Client: The target is a DNA-directed DNA polymerase from Eubacteriales.

Target sequence: MFKWIKKSFALNDVIIDNSQIMYFIEQEGYRDKSSEKTLSDLENEINKISSFVGKGNNVTNDVIDKLSQKKVENDIFKLIDYIGEQNASNAMKILNDMIQEGESVLGIFSMIARQFKIIMQVRQLQLDGYSTKLIADKLKMHQFVVGKALKQTKNFSDDIIVEILNYILESDYKIKTGLIRDTLAVEMLVSRYCKREAI

Starting minibinder: SDERRRRRRRLEVRALSAVWDSPSPEEVIEILRELSGVDGFSPEAVEAIEAAFREARRASEESGDIIAWLRLFRLVQRLLDEALS

This is the structural model for those sequences.
């Protein structure tokens, strides 16, 4: 395991020491008996980390933490991509998987809202002429996160962004006061905003 | 018209993206004045912005909860709609 991981990082031309490899192993949850991670999953994570730091650069524990993120954060990003692509089938599948894995609906709403906030911020700074690097510095975010958010901006008009944020705020109130069931509220978000007109 | 509505939405998005990074409620008010073109807001509107901003900052820092920030956003939308109508 350790030797294979070390070789895999080396094949990507990135610098990582043995303590950082041990940290990577710990963060991937290989000690968790409920984990079903494969060598293919692990290779994909190593390739993502290596592409992020770039050839000849060091892998840091901060990068490992950000990119070896739990499945939940990646699932939220995919969910928003599917909504932007108007792919209701895959959006609903990811949403149901997150709920079955124990994510709270209010937590899902909060994470969706946070991502749309980032989308709005990066769009405005890009329109103001900032580079991806400068946007990342200004927002205190990694360039990889900024780059993904900039790609997402292309799928959401100003009207849709405002409507989704208002829907989340209203749903938070309705869920907390018992006016709607939480799963229905989030399913309706997906179905409503995946069926918008393509013009 | 539809063009006027689209312009308001764009202003709302610009205001929201700028408000999040604002260091103070006074800067939020200045952003709103600049985008709406009004000279000022009533004392009641100023107090509402100050309260909503402090709650949004506190909730975000304590728990990472973004809902208080969405409440500030809703207030900003209402003030822009009022000023531009």
């Amino acid at each position: 395991m350790f030797k294979w991981i070390k070789k895999s990082f080396a094949l990507n031309d990135v610098i990582i020491d043995n303590s950082q490899i041990m940290y990577f192993i710990e963060q991937e949850g290989y000690r968790d008996k409920s984990s079903e991670k494969t060598l293919s999953d692990l290779e994909n994570e190593i390739n993502k980390i290596s592409s992020f730091v770039g050839k000849g650069n060091n892998v840091t524990n901060d990068v490992i933490d950000k990119l070896s993120q739990k499945k939940v954060e990646n699932d939220i990003f995919k969910l928003i991509d599917y909504i932007g692509e108007q792919n209701a089938s895959n959006a609903m599948k990811i949403l149901n998987d997150m709920i079955q894995e124990g994510e709270s609906v209010l937590g899902i709403f909060s994470m969706i809202a946070r991502q749309f906030k980032i989308i709005m911020q990066v769009r405005q700074l890009q329109l103001d002429g900032y580079s991806t690097k400068l946007i990342a510095d200004k927002l205190k975010m990694h360039q990889f996160v900024v780059g993904k958010a900039l790609k997402q901006t292309k799928n959401f008009s100003d009207d849709i962004i405002v409507e989704i944020l208002n829907y989340i705020l209203e749903s938070d109130y309705k869920i907390k006061t018992g006016l709607i069931r939480d799963t229905l509220a989030v399913e309706m978000l997906v179905s409503r905003y995946c069926k918008r007109e393509a013009i | 018209s539809d063009e006027r509505r689209r312009r308001r939405r764009r202003l709302e998005v610009r205001a929201l993206s700028a408000v999040w990074d604002s260091p103070s409620p006074e800067e939020v008010i200045e952003i709103l004045r600049e985008l709406s073109g009004v000279d000022g807001f009533s004392p009641e509107a100023v107090e509402a912005i100050e309260a909503a901003f402090r709650e949004a900052r506190r909730a975000s820092e304590e728990s990472g909860d973004i809902i208080a920030w969405l409440r500030l956003f809703r207030l900003v939308q209402r003030l822009l709609d009022e000023a531009l109508s």

Consultant: Every structure here, and every verdict on whether binding rises, falls or holds, is computed rather than measured.

Client: Where does a candidate with the binder swap G64→S land relative to the starting design?

Consultant: On par, in the prediction. This loop position keeps its backbone hydrogen bond to the target's R114 and adds one to S110, without evident benefit. Glycine stays.

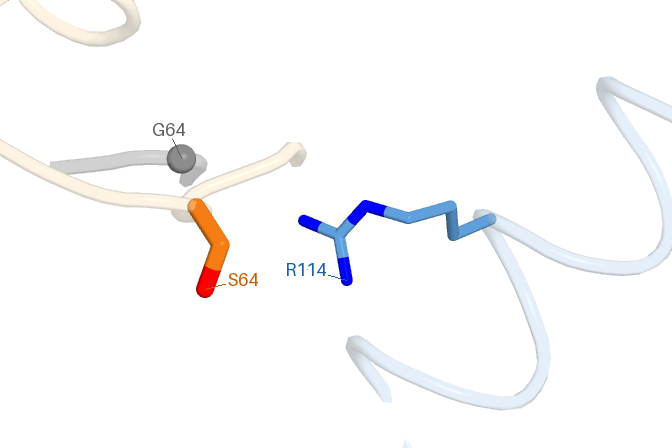
G64→S beside target R114, with the old side chain gray, the new one orange and target residues blue. These views use one predicted model apiece and draw its polar contacts as dashes; the text counts only contacts that most of the models share.

Client: With R9→Y and G64→W, does the binder become less sticky?

Consultant: Yes, it is predicted to. In helix 1, Y9 lies against the target's D158, D159 and V162 but lacks arginine's salt bridge to D159. W64 rests against target R114 without the backbone hydrogen bond. Either loss could matter.

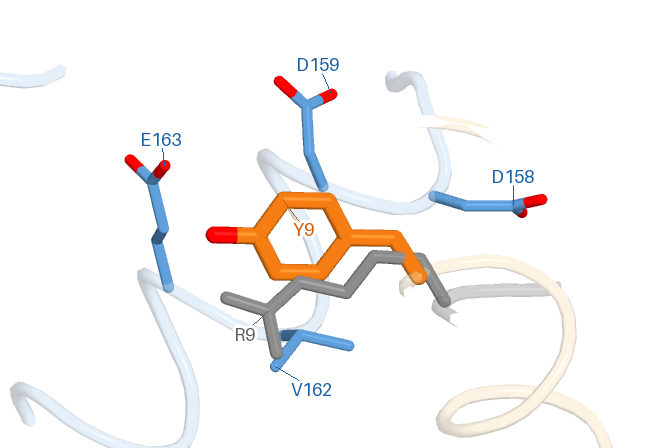
R9→Y with target D158, D159, V162 and E163.

Client: Is binding lost with L70→Y?

Consultant: Yes, predicted binding declines. Leucine in helix 4 nestles among the target's L165, I168 and L169, whereas tyrosine meets L169 and E170. The binder shifts, and its G64 and I66 lose touch with target R114. The larger, more polar ring probably fits this hydrophobic patch poorly.

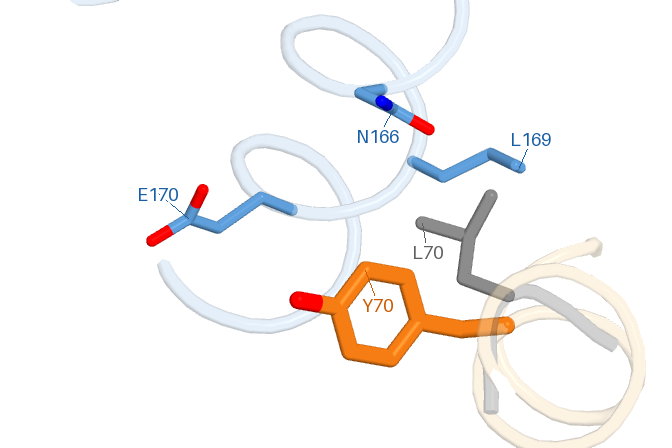
L70→Y with target N166, L169 and E170, the old binder overlaid on the new pose.

Client: How would binding shift with G64→T and I67→H?

Consultant: It would likely weaken greatly. T64 loses the backbone bond to target R114. H67 in helix 4 adds a hydrogen bond to the existing contact with target D172, but the binder's L70 leaves target I168. Neither swap can be blamed alone.

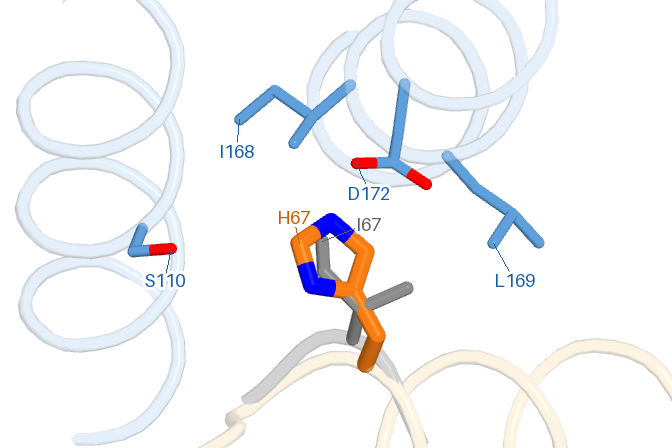
I67→H with target S110, I168, L169 and D172.

Client: Do E12→Y and I66→A reduce the binder's affinity?

Consultant: Yes, computed affinity drops. I66 in helix 4 spans the target's S110, A113, R114 and K117; alanine makes only a backbone hydrogen bond to S110, and the binder repositions. Position 12 merely loses a faint contact with target V162, so the missing isoleucine bulk is the likelier cause, though unproven.

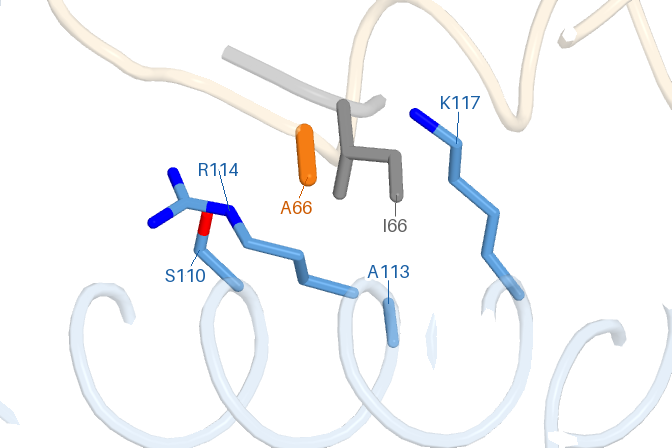
I66→A with target S110, A113, R114 and K117.

Client: Where does R71→K land against the best design so far?

Consultant: About level in predicted binding. This helix 4 arginine only grazes the target's L169 and D172, and lysine keeps the charge while grazing L169. The starting design remains the base.

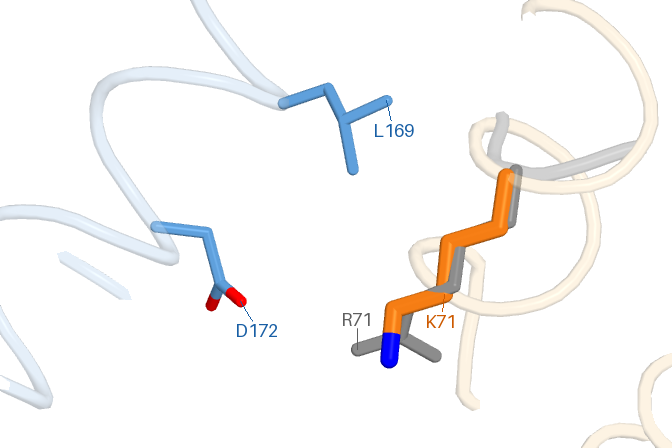
R71→K with target L169 and D172.

Client: Does R74→I make the binder less sticky?

Consultant: Yes, as modelled. Arginine in helix 4 leans on the target's L169, and isoleucine touches both L169 and N166, so the contacts don't explain the decline.

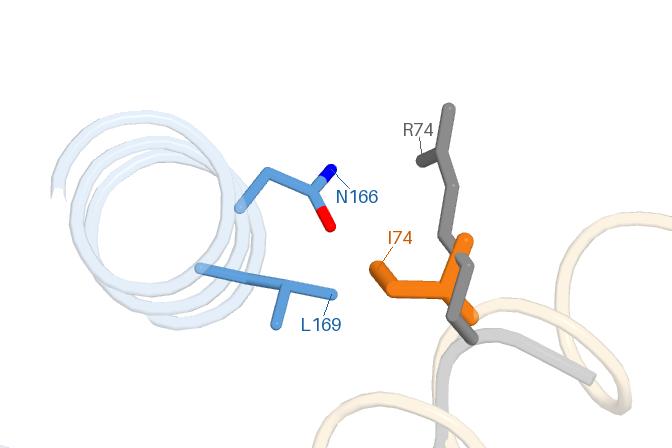
R74→I with target N166 and L169.

Client: Is binding lost with L70→K and F73→H?

Consultant: Yes, predicted binding falls sharply, and no reliable bound arrangement emerges. Together, L70 and F73 cover the target's V162, L165, I168 and L169. Charged or polar replacements are probably costly to bury against that greasy surface, though their separate effects are unknown.

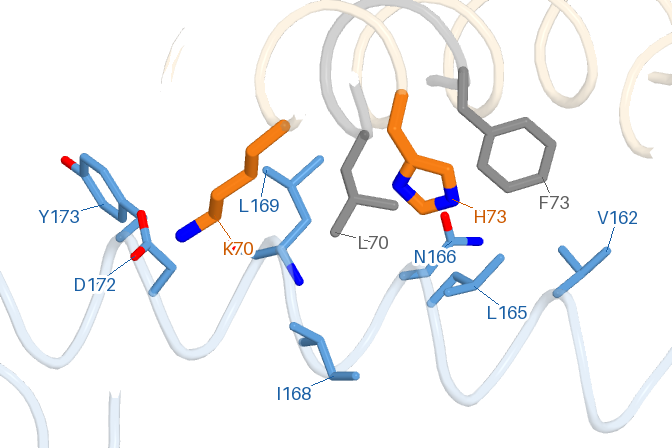
L70→K and F73→H overlaid on the earlier pose, near target V162, L165, I168 and L169.

Client: How would binding respond to E12→K and R14→K?

Consultant: It would probably not shift. In helix 1, K12 has no stable partner, and K14 touches target Q124 as arginine does. Contacts gained elsewhere, including a hydrogen bond from binder Q77 to target N166, bring no clear advantage.

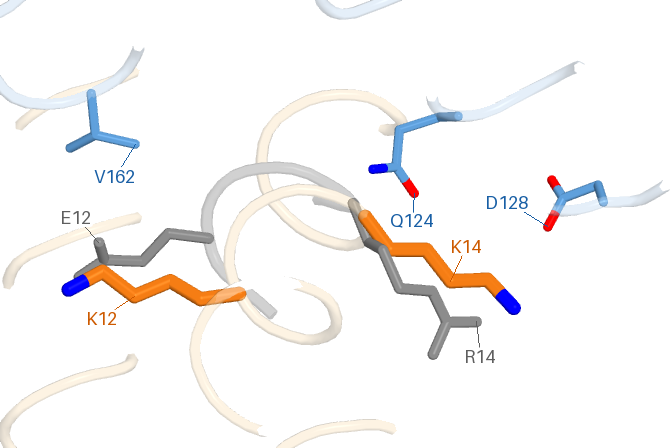
R14→K and E12→K with target Q124, D128 and V162.

Client: Does W69→F reduce affinity?

Consultant: No, expected affinity stays about the same. Neither ring at this helix 4 position holds a steady contact with the target here, and tryptophan stays.

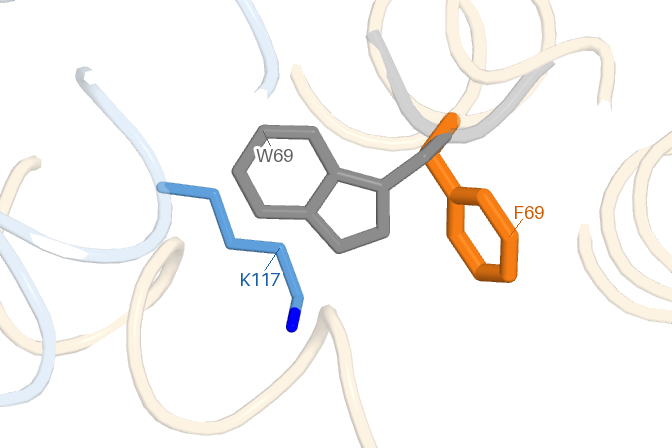
W69→F with target K117.

Client: Where does the candidate with W20→P and Q77→L land?

Consultant: Far below the best design so far, by prediction. W20 rests on target K117, which proline hardly reaches, and L77 loses glutamine's faint contacts with target V162 and N166. The binder's L70 and F73 also lose some packing. Proline may distort helix 1, but its effect isn't isolated.

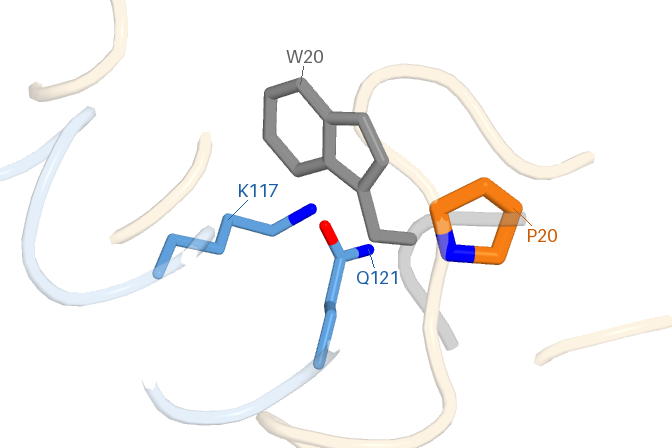
W20→P with target K117 and Q121.

Client: Is the binder less sticky with R9→H and I67→Y?

Consultant: Yes, that is the prediction. H9 stays against the target's D159 and V162 but loses the salt bridge. Y67 reaches target I168 while binder L70 loses it, so the ring may be displacing its neighbour. Either swap could be responsible.

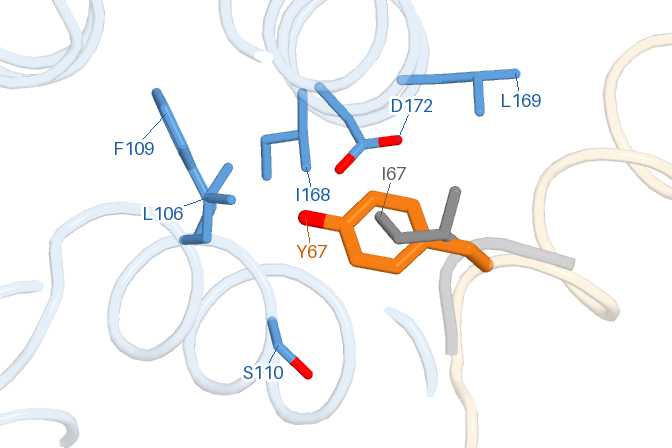
I67→Y with target residues including I168, L169 and D172.

Client: Is binding lost with A18→R?

Consultant: No, predicted binding improves, making this the best design so far. Neither residue at this helix 1 position steadily touches the target, so the effect seems indirect. The binder's W20 gains target M120 and its D21 forms a salt bridge with target K117, while its F73 leaves target L165. That bridge also appears in poorer candidates, so it is hardly a full explanation.

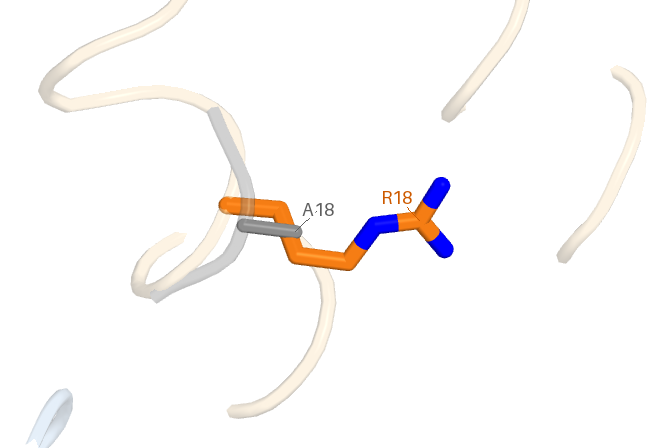
A18→R, with no target residue close enough to draw.

Client: With R18 carried forward, how would S17→A shift binding?

Consultant: Probably very little. Alanine in helix 1 keeps serine's contacts with the target's M120 and Q121 and adds a backbone hydrogen bond to Q121, suggesting the hydroxyl is dispensable. Elsewhere, binder G64 and R71 lose their bonds to target R114 and D172. Serine stays.

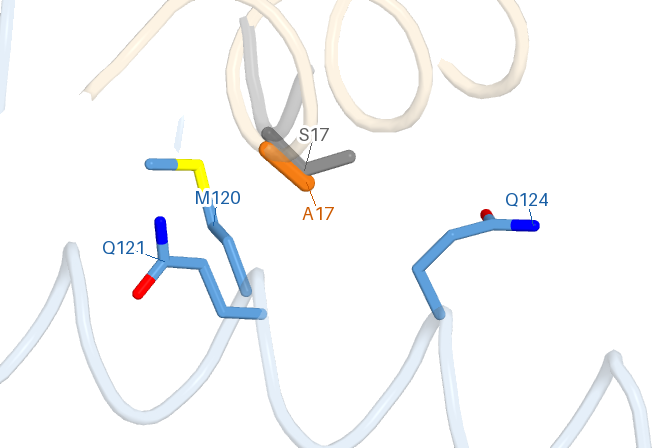
S17→A with target M120, Q121 and Q124.

Client: Does Q77→R reduce affinity?

Consultant: No, computed affinity holds. Glutamine in helix 4 skims the target's V162 and N166, while the longer arginine settles against V162 without a clear gain. The swap isn't kept.

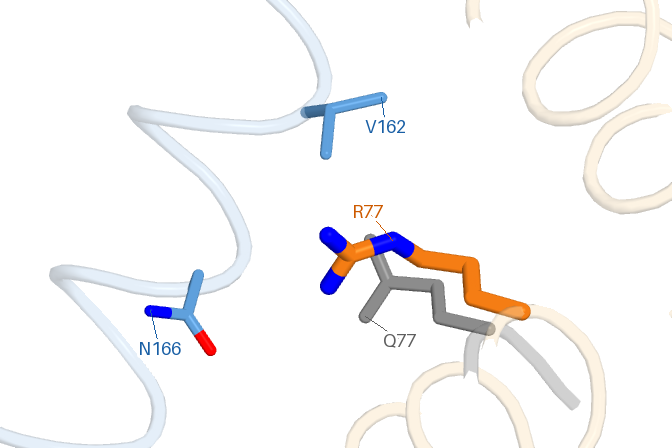
Q77→R with target V162 and N166.

Client: Where do E30→A and R74→K leave the design?

Consultant: On par in the prediction, and neither is kept. Position 30 in helix 2 has no lasting target contact either way. K74 preserves the contact with target L169; given the isoleucine result, a long, flexible, positive side chain may suit this spot.

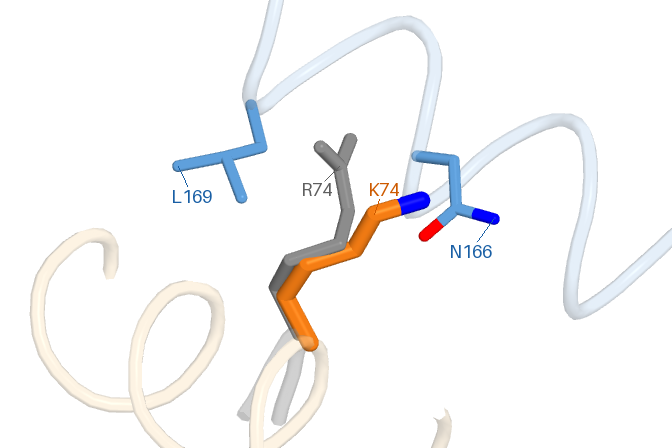
R74→K with target N166 and L169.

Client: With R5→Y and V28→G, does the binder become less sticky?

Consultant: No, it is predicted to become stickier, and both swaps are kept. In helix 1, R5's salt bridge to target D159 gives way to a tyrosine that lies against D159 and hydrogen-bonds to target E163. Position 28 in helix 2 has no stable target contact before or after.

The binder's R10, S17 and W69 gain contacts with target D158, Q124 and K117 respectively, while its R9 loses the D159 salt bridge and its S17 leaves M120 and Q121. Tyrosine's ring and hydroxyl plausibly suit this acidic patch, but the credit belongs to the pair.

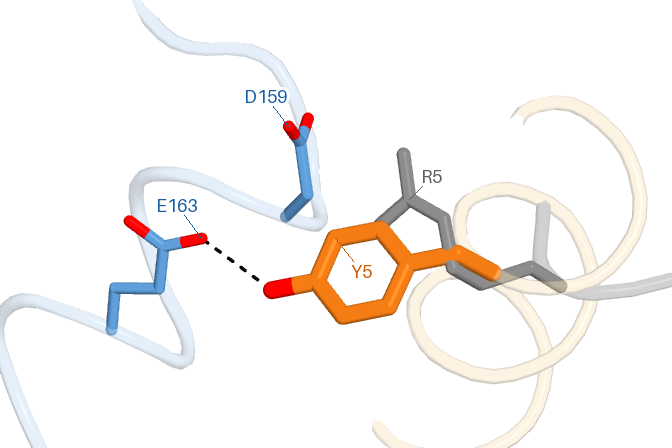
R5→Y with target D159 and E163.

Client: Which design is best overall?

Consultant: The one carrying R5→Y, A18→R and V28→G, which is predicted to bind far better than the start.

Final sequence: SDERYRRRRRLEVRALSRVWDSPSPEEGIEILRELSGVDGFSPEAVEAIEAAFREARRASEESGDIIAWLRLFRLVQRLLDEALS

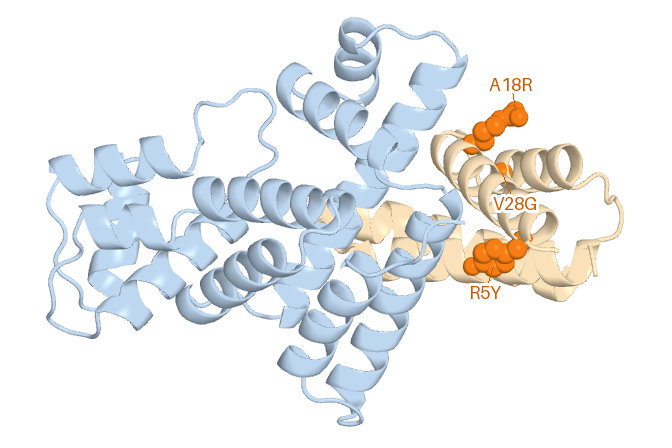
The whole final complex, with the target pale blue, the binder pale orange and the side chains that differ from the start as orange spheres.

Client: What does this target want from a binder?

Consultant: The predictions favor a hydrophobic centre on binder helix 4. L70 and F73 cover the target's patch of V162, L165, I168 and L169, I66 supplies bulk against target S110, A113 and R114, and W69 reaches target K117, M120 and L165. Beside them, the favored choices are isoleucine at 67, arginine or lysine at 74, and a small glycine or serine at loop position 64.

On helix 1, they favor keeping nonpolar V13 and L16 against target M120, and W20 against target K117. Y5 and R9 face the target's acidic patch around D159, with Y5 supported only alongside G28. Arginine at 18 appears to help without a direct contact.

The predictions argue against tyrosine at 70 and isoleucine at 74. Paired swaps add less certain warnings against polar residues at 70 and 73, alanine at 66, proline at 20, threonine or tryptophan at 64, and histidine or tyrosine at 9 or 67. An added contact alone is no promise of better predicted binding.